# A nanobody against a Rhodobacterales carrier domain

The target, a carrier domain-containing protein from Rhodobacterales: MKSVRSVVIDALDSTIGIRSNPVFFDALTEGRDIELVALEVDSLTRFETLMQIEEALDIEIDDDEMMAQETLDGLIRYVEALAGRTAEVDA

The starting nanobody: QVQLQESGGGLVQAGGSLTLSCAVSGLTSDRSYAGWFRQAPGKEREFVAAILWRGGRTYYTDSVKGRFTISRDNAKNTVFLQMNSLKPEDTAVYYCAAALLVKTGDGNSIRIIFYWGQGTQVTVSS

Predicted structure:
């Protein structure tokens, strides 16, 4: 069972290659937070990311609430609340 | 095969209204979306609105909230975009789109396949 963090990061990796981006690589591997504005995603990429998270977790995400999150950790916590799940570790 | 056909574009004065229609065929997945994107000259194609095929939940970009309404006719597989209080900055080619989510690889990845219509011009004069 994948954690919400893994689901969110997988979606971002699929849409913008976040794991292979040297700007973000160290932060992701160390678990440090990332400001979402630094990702510079356009509206199509954002909607693609939203759809992938919704499909993986079988939830419905409000685009406005997704847009309101300022950091990766904030987004992950918001998605965890929607899914009824707390911080989890990949099995 | 998914096919999309837009109609309803045209020239309208600022403050006016238009309704765009999109006939959607071949879209059968429970986790599919249909919606609208637009592209103004010299700009990237941007998301406008979408509707989840199952359940009818809607999504809007901030600049159109309160002015545009996306809806769907269940009987005819037609998606509508009601555009009210139009502004010159709404001028663009509007594309109907469908998004189909599929699992790829060993089943651990989700890929989105987009299908696009040909586009319909909306021009809002001041």
């Amino acid at each position: 069972m994948k954690s919400v963090r893994s689901v969110v990061i997988d979606a971002l990796d699929s849409t913008i290659g976040i794991r292979s981006n040297p700007v973000f690589f160290d932060a992701l591997t160390e678990g440090r937070d990332i400001e979402l504005v630094a990702l510079e995603v356009d509206s199509l990429t954002r909607f693609e990311t939203l759809m992938q998270i919704e499909e993986a977790l079988d939830i419905e995400i409000d685009d406005d609430e997704m847009m309101a999150q300022e950091t990766l950790d904030g987004l992950i916590r918001y998605v965890e609340a929607l899914a009824g799940r707390t911080a989890e570790v990949d099995a | 095969q998914v096919q999309l056909q837009e109609s309803g574009g045209g020239l309208v004065q600022a403050g006016g209204s238009l309704t765009l229609s999109c006939a959607v065929s071949g879209l059968t997945s429970d986790r599919s979306y249909a919606g609208w994107f637009r592209q103004a000259p010299g700009k990237e194609r941007e998301f406008v609105a979408a509707i989840l095929w199952r359940g009818g939940r809607t999504y809007y970009t901030d600049s159109v909230k309160g002015r545009f309404t996306i809806s769907r006719d269940n009987a005819k597989n037609t998606v509508f975009l009601q555009m009210n209080s139009l502004k010159p900055e709404d001028t663009a080619v509007y594309y109907c789109a469908a998004a189909l989510l599929v699992k790829t690889g060993d089943g651990n990845s989700i890929r989105i396949i987009f299908y696009w219509g040909q586009g319909t011009q909306v021009t809002v004069s001041s």

The site combines a hydrophobic helical patch (target L44, F47, L50 and M51) with an acidic border (E48, E54, E55, D58, E60 and D64). The nanobody meets it with all three CDR loops and part of its framework. Numbering is sequential along each chain, rather than an antibody scheme.

All structures and binding outcomes here come from computation, not experiment. Each candidate is built from and compared with the reference, the best design so far.

## L to K at position 52, L to S at position 101

Predicted binding is improved. In CDR2, L52 has no lasting contact, whereas K52 forms a salt bridge with target E55. In CDR3, the smaller S101 stays against E55 but gives up target M51. A positive charge plausibly suits this acidic border, though the two effects cannot be separated. Both replacements enter the reference.

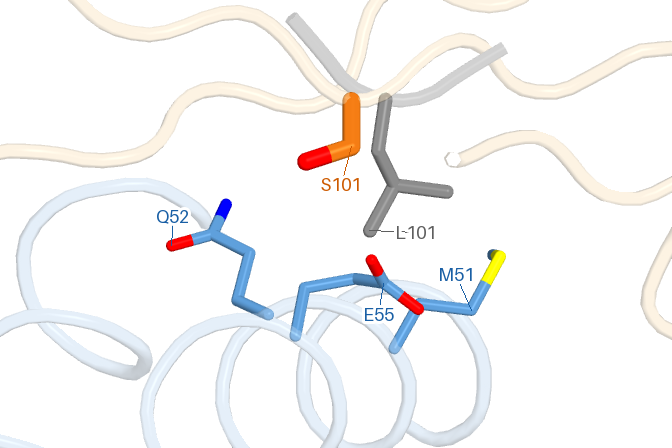
L to S at position 101 near target M51, Q52 and E55, with the old side chain gray, the new orange and target residues blue. Here and below, any dashes link polar atoms that lie close in one sampled model; some don't hold up in repeat predictions, and the text doesn't count them.

## A to F at position 50, S to D at position 109

Predicted binding is essentially unchanged. In CDR2, F50 meets target F47 just as alanine does, so the ring finds no new partner. In CDR3, D109 loses serine's marginal contact with target K2. Binder K52 reaches target E60 while binder R57 eases away from it. Neither replacement is kept.

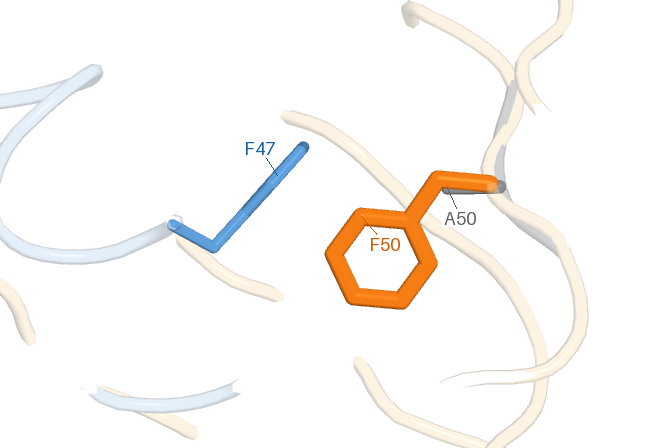
A to F at position 50 beside target F47, with the old binder laid onto the new pose.

## Y to H at position 59, A to W at position 99

Predicted affinity falls sharply, and no reliable complex emerges. In the reference, CDR2's Y59 rests on target F47 and hydrogen-bonds to E54, while CDR3's A99 touches target M51. Histidine may be too short for that bond, or tryptophan too bulky for the space. The reference stands.

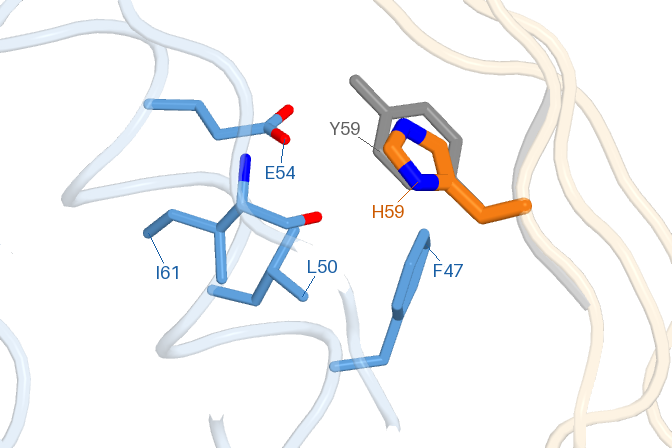
Y to H at position 59 near target F47, L50, E54 and I61, with the variant laid onto the earlier pose.

## G to N at position 55, N to S at position 108

Computed binding goes up. In CDR2, N55 adds a hydrogen bond to target E60 where glycine has no steady contact, and nearby K52 gains salt bridges to target E54 and E60. In CDR3, S108 keeps the backbone hydrogen bond to target K2. The richer pairing with acids is a likely, though not isolated, cause. This candidate becomes the reference.

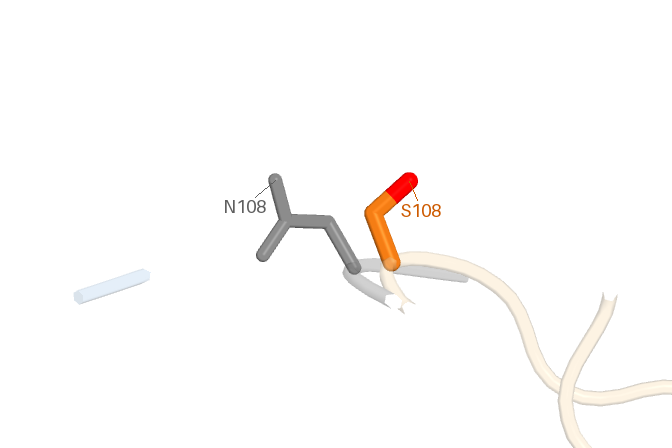
N to S at position 108, with no target residue close enough to draw.

## Y to F at position 33, I to Y at position 110

Predicted binding is weaker. CDR1's Y33 lies against target M51 and hydrogen-bonds to E54 and E55. Lacking the hydroxyl, F33 contacts only target F47 and M51. In CDR3, Y110 stays on target E55 and trades A56 for a backbone hydrogen bond to Q52, apparently too little compensation. The pair is discarded.

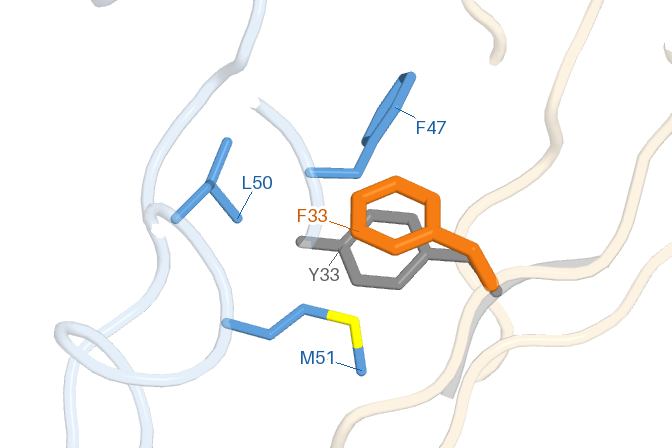
Y to F at position 33 near target F47, L50 and M51, with the old binder laid onto the new pose.

## Y to H at position 33, Y to F at position 59

Predicted affinity falls. H33 touches target F47 and M51 but, although polar, reproduces neither of tyrosine's hydrogen bonds. F59 leaves target F47, L50 and E54 for D63. Target E54 thus loses both hydroxyl partners, which probably explains the decline. The reference keeps its tyrosines.

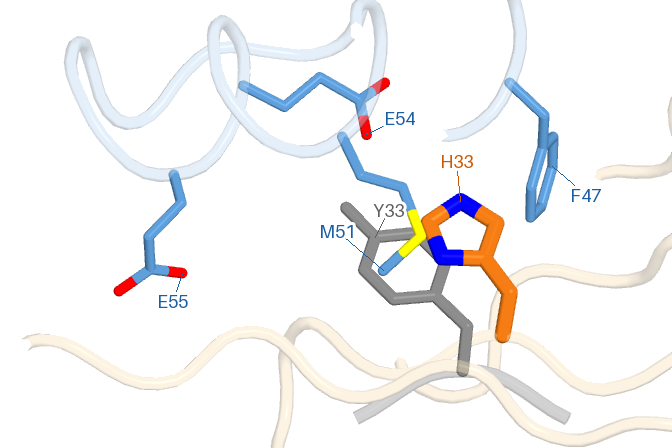
Y to H at position 33 near target F47, M51, E54 and E55.

## W to S at position 53, A to G at position 99

Predicted binding is stronger. Neither residue at CDR2 position 53 holds a steady target contact, and G99 gives up alanine's contact with target M51. The contacts do not explain the gain, although smaller residues might let the loops settle differently. Both replacements carry forward into the reference.

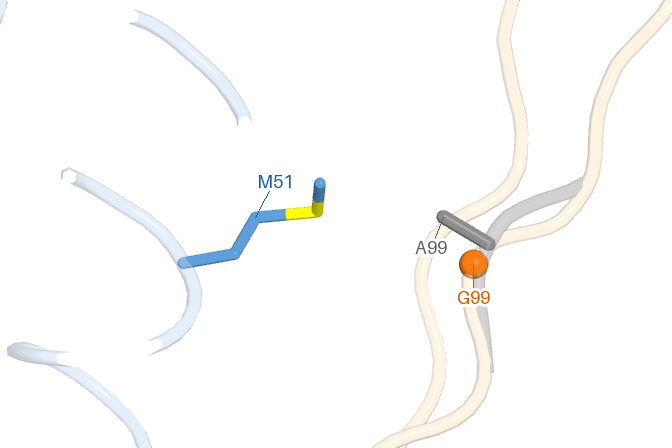
A to G at position 99 beside target M51.

## Y to L at position 33, K to W at position 52

Computed binding goes down steeply. L33 touches target F47 and M51 but cannot hydrogen-bond to the acids. W52 leans on target M51 and E55, in place of lysine's salt bridges to E54, E55 and E60. Binder R57 picks up target E54, yet hydrophobic contact seems a poor substitute for the lost polar network. The reference stays.

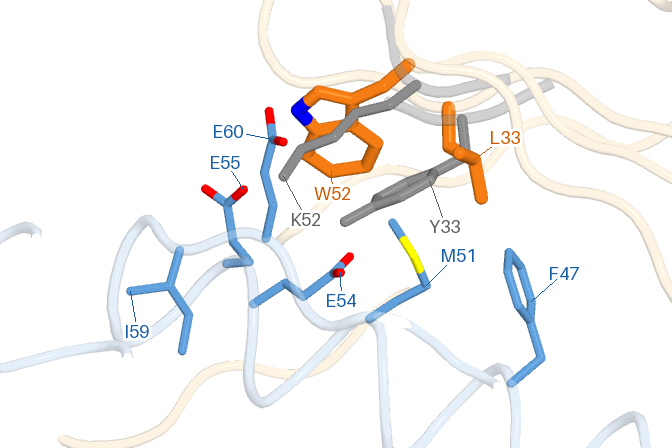
Y to L at position 33 and K to W at position 52 near target F47, M51, E54, E55 and E60.

## Y to M at position 33, K to N at position 52

Predicted binding is greatly reduced, with no dependable placement of the nanobody. Methionine lacks the hydroxyl that Y33 offers target E54 and E55, and asparagine lacks the charge and reach of K52. Removing both probably leaves those acids poorly matched. Neither change is retained.

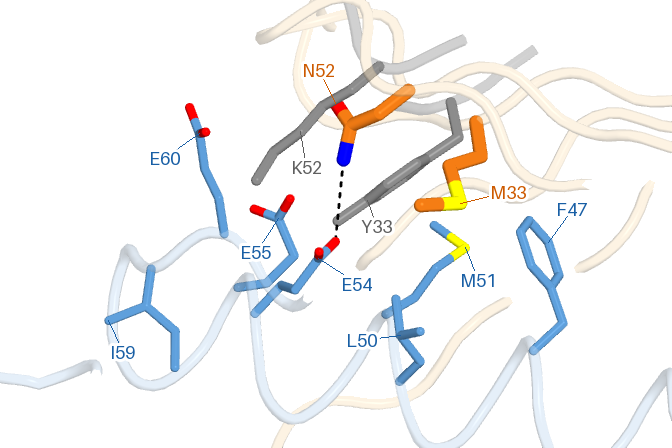
Y to M at position 33 and K to N at position 52 near target M51, E54, E55 and E60.

## I to F at position 110, F to Y at position 114

Predicted affinity drops far below the reference, and the complex cannot be modelled with confidence. In the reference's CDR3, I110 fits against target E55 and A56, and F114 covers L44, E48 and M51. A larger ring or an added hydroxyl may disturb this fit, but neither can be singled out. The candidate is set aside.

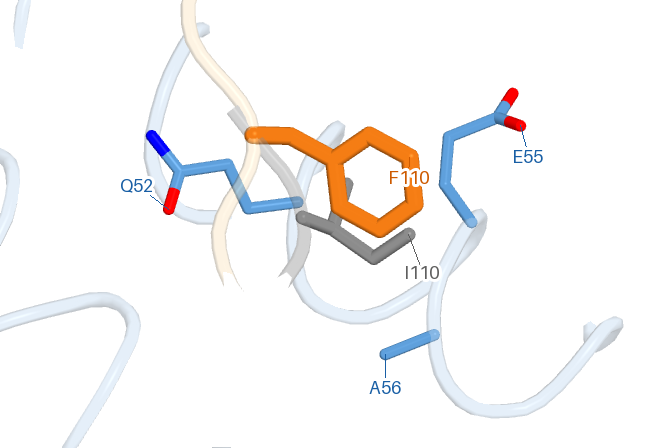
I to F at position 110 near target Q52, E55 and A56.

## A to F at position 50, R to K at position 57

Predicted binding is much weaker, and the nanobody shifts. F50 still meets target F47. In CDR2, R57 lies along target E60 and hydrogen-bonds to the I61 backbone, whereas K57 pairs with target D62. Binder Y33 and K52 lose their hold on target E55. Since F50 appeared in a neutral candidate, the lost arginine is the likelier cause, although the reference has since changed. Both replacements are dropped.

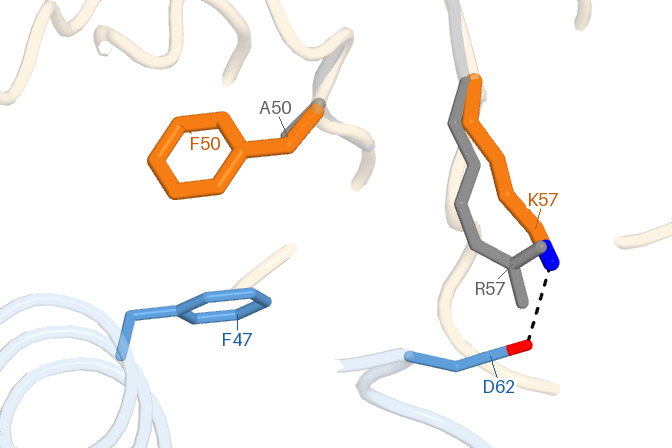
R to K at position 57 and A to F at position 50 near target D62 and F47, with the old binder laid onto the new pose.

## R to P at position 31, Y to Q at position 33

Computed binding goes down heavily, leaving no trustworthy pose. CDR1's R31 normally grips target E55 through a salt bridge and a hydrogen bond to its backbone. Proline can supply neither, and glutamine lacks the ring that Y33 sets against target M51. CDR1 probably loses its anchorage, and the reference is retained.

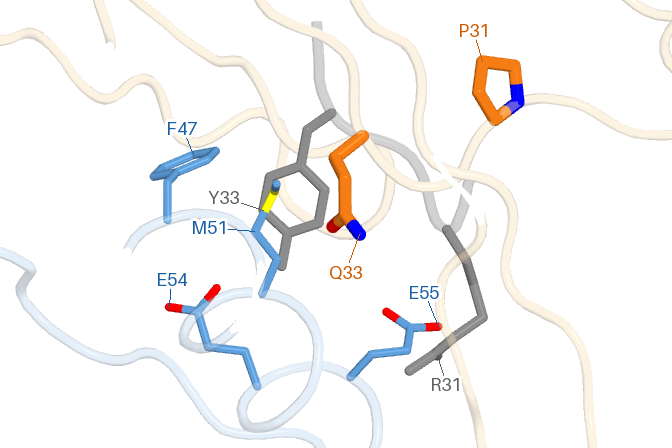
R to P at position 31 and Y to Q at position 33 near target F47, M51, E54 and E55.

## Y to F at position 33, F to Y at position 114

Predicted affinity falls a long way. F33 again touches target F47 and M51 without bonding to the acids. Y114 hydrogen-bonds to target E48 but abandons L44 and M51, while binder K52 loses its bridge to E55. Moving a hydroxyl from one ring to the other seems to mismatch both surroundings. The reference holds.

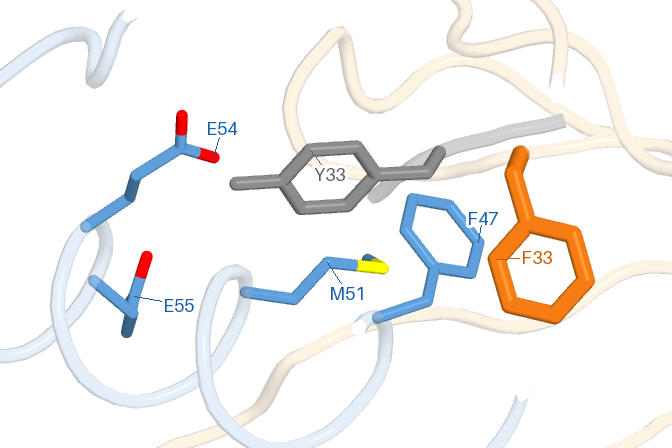
Y to F at position 33 near target F47, M51, E54 and E55.

## Y to F at position 33, S to A at position 101

Predicted binding is strongly reduced, and the binder changes position. A101 touches target E55 as serine does, but F33 retains only M51. Binder R31 gains contacts, while binder F47 loses its backbone bond to target S43 and binder K52 its bridge to E55. The missing tyrosine hydroxyl is the more evident suspect. Neither replacement survives.

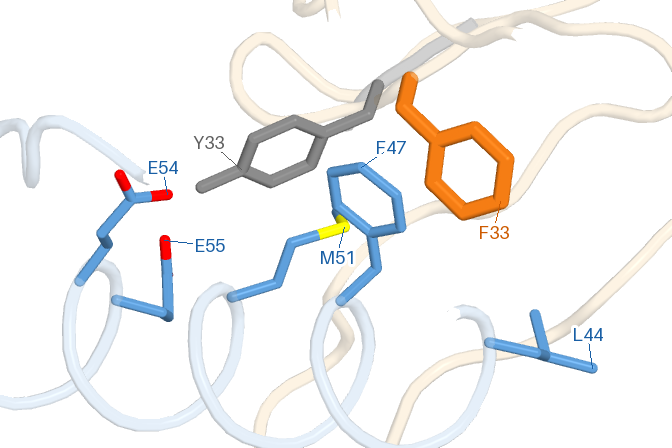
Y to F at position 33 near target L44, F47, M51, E54 and E55.

## Y to F at position 33, I to F at position 110

Computed binding goes down markedly. F110 preserves isoleucine's contacts with target E55 and A56, but F33 again forfeits the hydrogen bonds to E54 and E55. Binder K52 and R54 also lose salt bridges to target E60 and D58, respectively, suggesting a wider loosening along the acidic border. The reference remains.

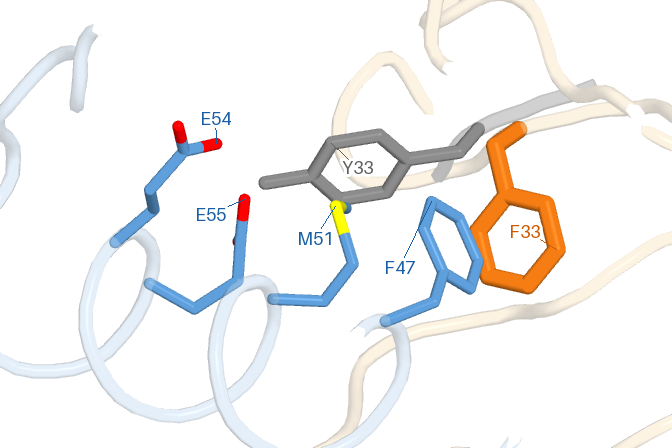
Y to F at position 33 near target F47, M51, E54 and E55.

## S to Q at position 108, R to T at position 111

Predicted binding is weaker. Q108 keeps the backbone bond to target K2, which needs no particular side chain. CDR3's R111 rests on target S14 and hydrogen-bonds to it, whereas the shorter T111 only grazes S14 and Q52. Binder K52 also releases target E60. These losses may account for the decline, and the pair is not adopted.

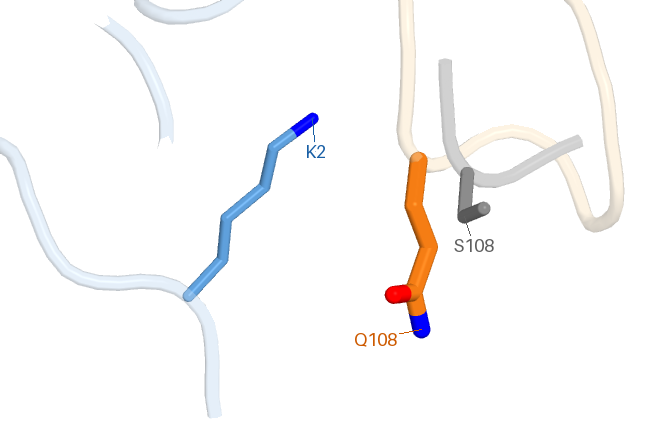
S to Q at position 108 beside target K2.

## The resulting nanobody

The best design overall: QVQLQESGGGLVQAGGSLTLSCAVSGLTSDRSYAGWFRQAPGKEREFVAAIKSRNGRTYYTDSVKGRFTISRDNAKNTVFLQMNSLKPEDTAVYYCAAGLSVKTGDGSSIRIIFYWGQGTQVTVSS

It carries K52, S53, N55, G99, S101 and S108. Its predicted binding is much stronger than that of the start, and its modelled interface is moderately confident.

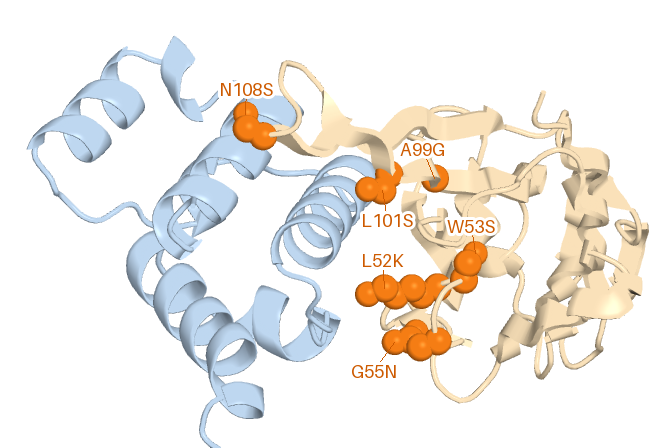
The final complex, with the target pale blue, the binder pale orange and side chains that differ from the start as orange spheres.

## What this target wants from a binder

The predictions favor a hydrophobic cover surrounded by positive charges and hydrogen-bond donors. Binder F37, F47, A50, I112, F114 and W116 cover the patch formed by target L44, F47 and M51. Binder Y33 and Y59 join the two chemistries, resting their rings on the patch while their hydroxyls reach target E54 and, for Y33, E55.

Along the acidic border, the favored partners are binder R31 for target E55, K52 for E54, E55 and E60, R54 for D58, N55 and R57 for E60, and K65 for D64. Binder R111 reaches target S14, and small residues are accommodated at binder positions 53, 99 and 101.

The predictions argue most consistently against replacing binder Y33. They also disfavor candidates that remove the charge at 52, replace Y59, exchange arginine at 31, 57 or 111, put an aromatic ring at 110, or add a hydroxyl at 114. Because every replacement comes in a pair, these preferences are inferences rather than isolated effects.